# Pairing a minibinder with a strand of tick cystatin-2

The starting design is an 88-residue minibinder that sits against the cystatin domain of cystatin-2 from Ornithodoros moubata. All structures and binding effects described here are computed, not measured.

Target sequence: QDPTEARFLELAHFATSSQTEGREFYDTVVTVKEVETQVVAGMNYKLTIEISPSVCKIGEVQYSAEQCVPKDAQQKSTCVAVIYHVPW

Starting binder sequence: GREQLIVAIPLPRGDPLFIFARRDEEGRLRFRFEWKREGREIRRVELVDPSREELREALEEILRPFLEAGEVDEELVRRVLEDLEEYQ

A model of the two together, with the target as the first chain:
């Protein structure tokens, strides 16, 4: 799968926005590095993404991919998340 | 360590099941299953260094209404368990 497609960036932001416990600021997506499709039983996607703390404070602003930019994109970590049965 | 999303399952009617993982101070692997409906926490399950059976039981308990309705199947459960075990 081409990791640069907009749909995978959208899924990455969806996954990243869910990670709030133990954080003061939302993480945001710097890069979708890899997308793997698993075929059987329904569609799922395994995303390897680079994330970084964003400028958006949890509880003060709503997560927005456009507004929640990285504080320092060089401070990044890698996460892997599997999203099942994507309805689109 | 910080909690990270490892699995997201969008369920029928729009309320995803999220599964987070972290390593605690003692190095134990902790999973948190979170299911909300309209912003209200319907179910929260936390497991510490769980066996495969404990993971399966927690997953099936949350998914039971969907399994009974045929909206998800046992293949989904098996695949999610594989992803959770791979994380360990």
């Amino acid at each position: 799968q081409d990791p640069t497609e907009a749909r995978f960036l959208e899924l990455a932001h969806f996954a990243t926005s869910s990670q709030t416990e133990g954080r003061e600021f939302y993480d945001t997506v710097v890069t979708v590095k890899e997308v793997e499709t698993q075929v059987v039983a329904g569609m799922n996607y395994k995303l390897t993404i680079e994330i970084s703390p964003s400028v958006c404070k949890i509880g003060e602003v709503q997560y927005s991919a456009e507004q929640c930019v990285p504080k320092d994109a060089q401070q990044k970590s890698t996460c892997v998340a599997v999203i099942y049965h994507v309805p689109w | 360590g910080r909690e990270q999303l490892i699995v997201a399952i969008p369920l029928p009617r729009g309320d995803p099941l999220f599964i987070f993982a972290r390593r605690d101070e003692e190095g134990r692997l902790r999973f948190r299953f979170e299911w909300k409906r309209e912003g209200r926490e319907i179910r929260r399950v936390e497991l510490v260094d769980p066996s495969r059976e404990e993971l399966r039981e927690a997953l099936e308990e949350i998914l039971r209404p969907f399994l009974e309705a045929g909206e998800v199947d046992e293949e989904l459960v098996r695949r999610v368990l594989e992803d959770l075990e791979e994380y360990q």

The binder's first strand pairs with a target strand, with backbone hydrogen bonds running from I6 and A8 to target V82 and Y84. On one side, binder F18 and F20 rest against the target helix around F14 and S18, while binder R32 and R44 form salt bridges with target E21. On the other, the binder's second helix covers target Y84. Residues below belong to the binder unless marked as the target's.

## Trial 1: E3R/R32N

Loop residue E3 lies near the like-charged target E21 and makes a backbone hydrogen bond to target R23. R32, on the third strand, pairs with target E21. As modeled, the swaps appear to enhance binding, and both are kept.

R3 lies against target T78, N32 has no lasting contact, and Q4 gains hydrogen bonds to target Q19, R23 and T78. Relief of charge repulsion and a better seated strand may outweigh the lost salt bridges, including that from R2 to target D27.

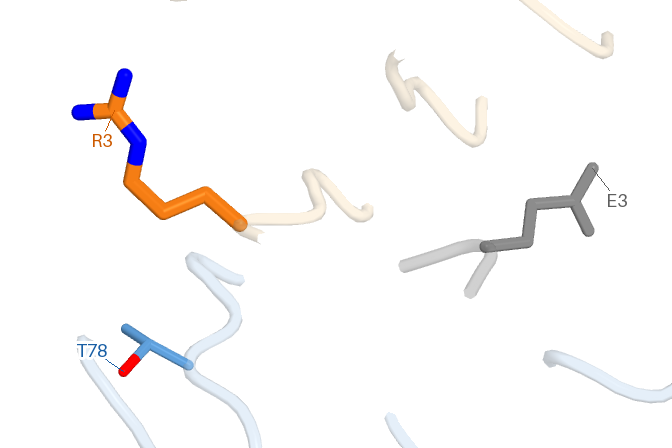
E3R beside target T78, with the old binder laid onto the new pose; the old side chain is gray, the new one orange and the target blue. Only one of the repeated predictions is pictured each time, with dashes for its possible hydrogen bonds; the text goes by what most predictions agree on, which may be fewer bonds.

## Trial 2: V7I/D83E

V7, on the first strand, touches target Y84. D83, on the second helix, hydrogen-bonds to that tyrosine and touches target V82. The predicted effect, relative to the best design so far, is improved binding, and both swaps carry forward.

I7 still meets target Y84, while E83 trades the old contacts for a salt bridge with target K46. Glutamate's longer reach or isoleucine's extra nonpolar surface could be responsible.

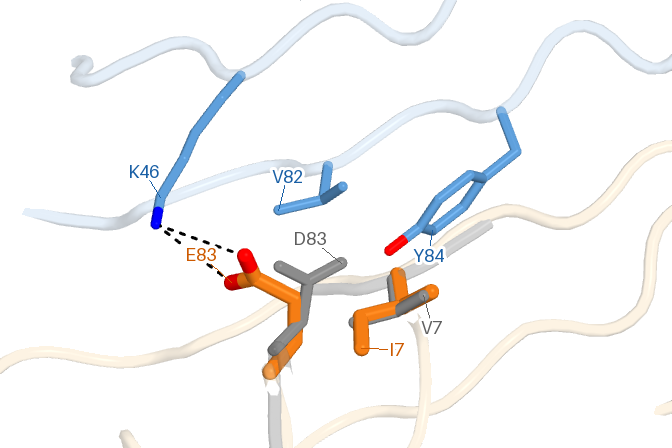
D83E and V7I with target K46, V82 and Y84.

## Trial 3: R3P

R3 rests on target T78 and V80. The swap is expected to leave the binder holding about as tightly, and it is not adopted here.

P3 touches only target T78, and Q4 loses its backbone bond to that residue. Arginine's charge therefore seems dispensable.

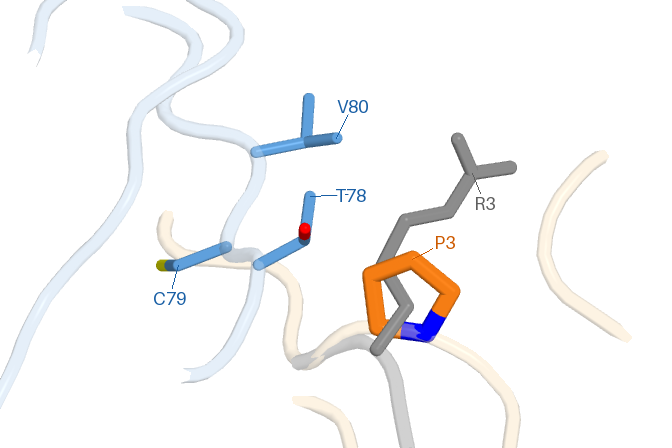
R3P with target T78, C79 and V80.

## Trial 4: R3P/P10I/E68G/R79N

R3 touches target T78 and V80, loop residue P10 touches target Y84, and R79 on the second helix touches target V40. E68, on the first helix, has no stable target partner. Modeled together, the swaps appear to strengthen binding, and all are kept.

I10 nestles against target F14, I83 and H85 and makes backbone bonds with target Y84 and V86. N79 gains a backbone hydrogen bond with target Y84, P3 touches target T78, and G68 stays out of contact. Replacing proline frees a backbone NH, which may extend the strand pairing, but no single swap can take the credit.

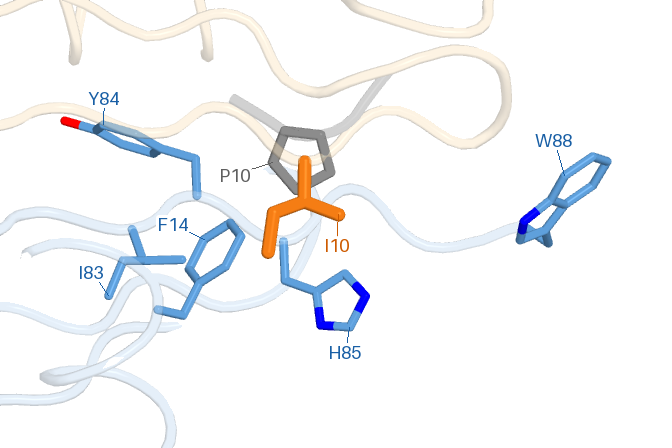
P10I with target F14, I83, Y84, H85 and W88.

## Trial 5: A8I/E71F

A8 sits in the paired strand against target F14, and loop residue E71 grazes target V86. What this variant does to computed binding is reduce it sharply, so it is dropped.

I8 keeps its backbone bonds and adds target A15 and I83, but I10 loses target F14. F71 only brushes target V86 and W88. A side chain that branches next to the backbone may crowd position 8, although the phenylalanine could also be at fault.

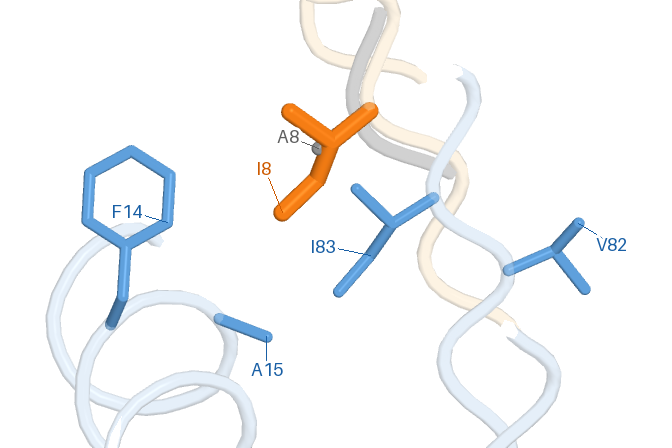
A8I with target F14, A15, V82 and I83.

## Trial 6: P16N/E83D

Loop residue P16 lies on target F14, and E83 pairs with target K46. In the prediction, these swaps probably leave the binder attached less tightly, and neither is kept.

N16 scarcely reaches target F14, and A8 loses that ring. D83 exchanges the salt bridge for a hydrogen bond to target Y84. Thinner nonpolar cover or the shorter acid could each explain a decline.

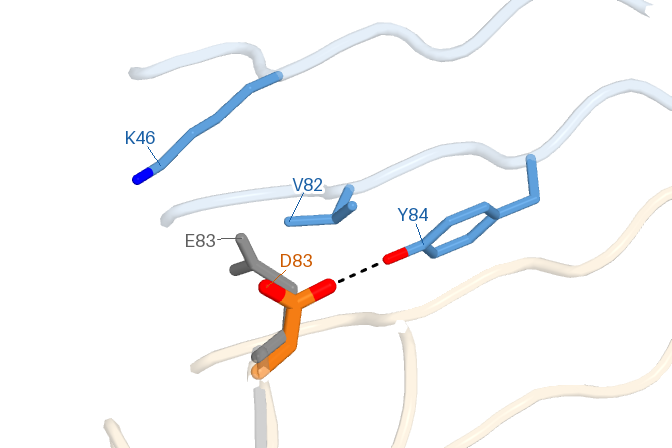
E83D with target K46, V82 and Y84.

## Trial 7: Q4P/I10M

Q4, on the first strand, hydrogen-bonds to target Q19 and R23 and pairs with the backbone of target V80. I10 touches target F14, I83 and H85. The modeled variant appears to bind more weakly and is set aside.

M10 preserves isoleucine's contacts, whereas P4 retains only the backbone bond, and F20 loses target S18. Proline, which generally fits strands poorly, is the likelier cause.

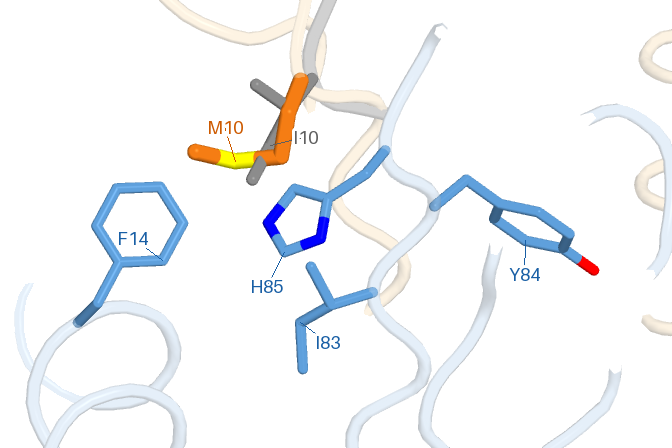
I10M with target F14, I83, Y84 and H85.

## Trial 8: I10T/R44Y

I10 again starts against target F14, I83 and H85, while R44, on the fourth strand, pairs with target E21. Against the best design so far, predicted binding falls, and the swaps are discarded.

T10 touches target F14 and W88 but gives up target I83, H85 and the backbone bond to V86. Y44 finds no lasting partner. The missing salt bridge plausibly matters, though its effect is not isolated.

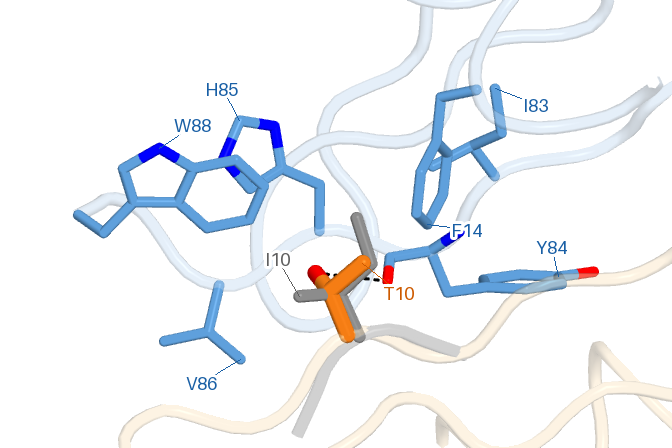
I10T with target F14, I83, Y84, H85, V86 and W88.

## Trial 9: P12E

Loop residue P12 leans on target V86 and W88. The swap is expected to leave the binder holding more tightly, and it is kept.

E12 makes no persistent contact with the target, so the contacts do not explain the gain. Removing proline may let the loop settle differently.

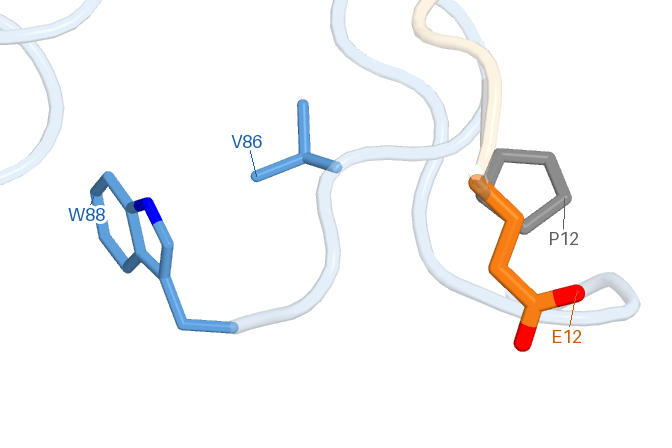
P12E with target V86 and W88.

## Trial 10: Q4D/I10L

Q4 bonds to target Q19 and R23, and I10 now touches target F14, I83, H85, V86 and P87. As modeled, the pair appears to leave binding essentially unaffected, and it is not adopted.

L10 keeps all those neighbors except target P87, while D4 holds only the backbone bond with target V80. Glutamine's other hydrogen bonds thus seem inessential.

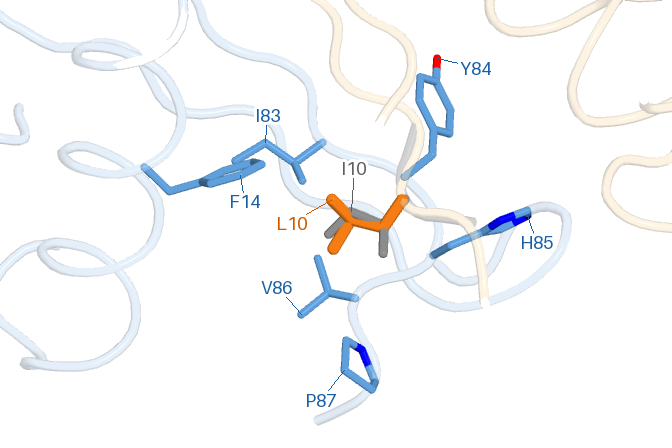
I10L with target F14, I83, Y84, H85, V86 and P87.

## Trial 11: R44S/N79Y

R44 pairs with target E21, and N79 lies against target Y84. The computed effect is reduced binding, so the best design so far stands.

Y79 touches target V40 as well as Y84, but S44 loses the salt bridge. Although N32 now hydrogen-bonds to target E21, the like-charged E46 also lies close to it. Together with trial 8, this suggests that a positive charge is useful at position 44.

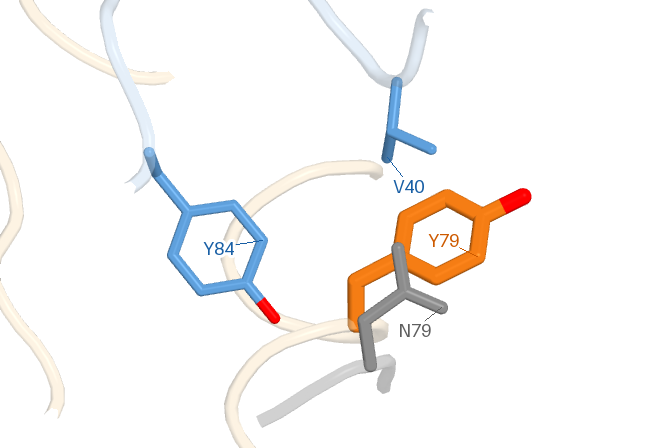
N79Y with target V40 and Y84.

## Trial 12: A8E/I10Q

A8 and I10 both touch target F14 and I83, and I10 also reaches target H85 through P87. The swaps are predicted to leave the binder attached about as tightly, and are not carried forward.

E8 keeps alanine's contacts. Q10 lies against target Y84 and H85, retaining the backbone bond to the former. Size alone therefore seems not to be the limit at position 8, where flexible glutamate may bend away as isoleucine cannot.

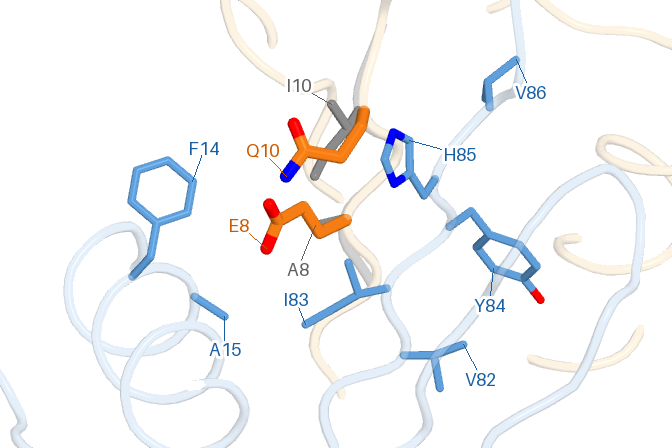
I10Q and A8E with target F14, A15 and V82 through V86.

## Trial 13: Q4E/I6L

Q4 bonds to target Q19 and R23, while I6 sits among target A15, C79 and A81. In the model, the pair appears to impair binding severely, and it is dropped.

E4 keeps only its backbone bond. L6 retains isoleucine's neighbors and adds target Q19, but P3 loses target T78 and I9 loses target Y84. Since an acid at position 4 is tolerated in trial 10, leucine's different shape is the stronger suspect.

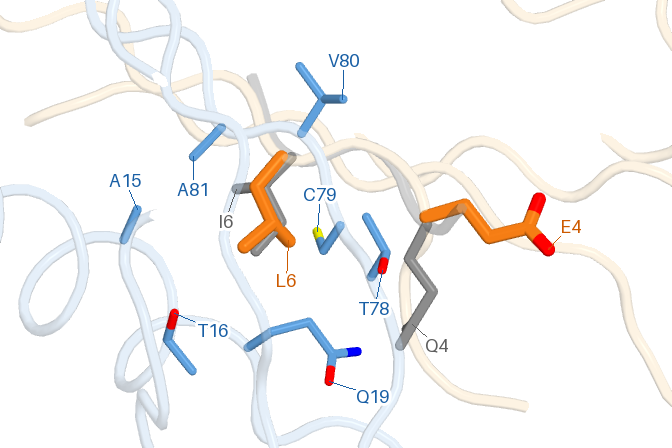
I6L and Q4E with target A15, T16, Q19 and T78 through A81.

## Trial 14: I10P/E71D

I10 spans target F14, I83 and H85 through P87, and E71 grazes target H85. What the variant does to predicted binding is essentially nothing, and the best design so far stays.

P10 touches target Y84 and H85 without backbone bonds. D71 settles against target H85, while E75 and N79 gain hydrogen bonds to target A41 and Y84, respectively. These gains may compensate, or I10 may contribute less than its broad contact suggests.

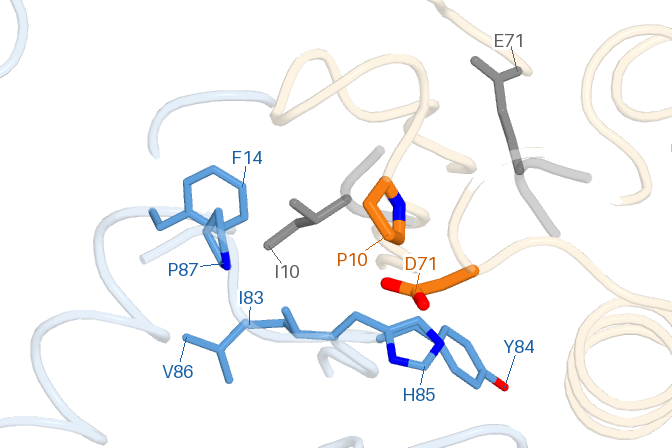
I10P and E71D with target F14 and I83 through P87.

## What the target wants from a binder

The best design overall comes from trial 9 and is predicted to bind far better than the start. It carries E3P/V7I/P10I/P12E/R32N/E68G/R79N/D83E.

Final binder sequence: GRPQLIIAIILERGDPLFIFARRDEEGRLRFNFEWKREGREIRRVELVDPSREELREALEEILRPFLGAGEVDEELVRNVLEELEEYQ

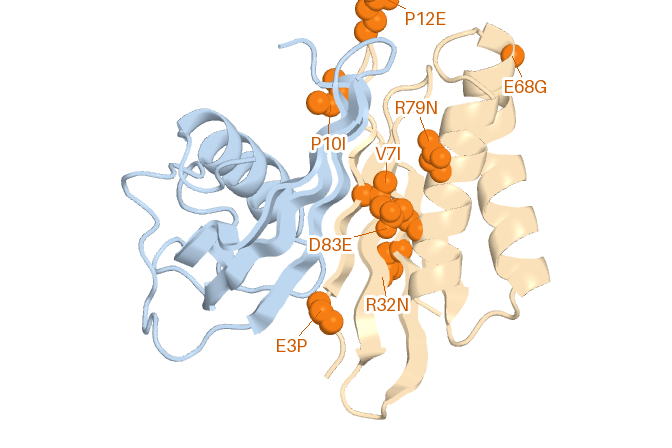
The final complex, with the target pale blue, the binder pale orange and side chains that differ from the start as orange spheres.

The predictions favor a strand whose positions 4, 6, 8 and 10 pair with the backbone of target V80, V82 and Y84, flanked by nonpolar packing. Isoleucine at 6 fits among target A15, C79 and A81. P16, F18 and F20 cover the target helix, and I7, I9, L76 and V80 surround target Y84. At the edges, the favored designs place arginine at 44 against target E21 and glutamate at 83 against target K46.

Glutamate is preferred to proline at 12, position 3 accepts arginine or proline, and position 10 tolerates varied side chains. The predictions argue against proline at 4, leucine at 6, isoleucine at 8 and giving up either edge salt bridge, although each warning rests on paired swaps, and the one for position 83 is tentative.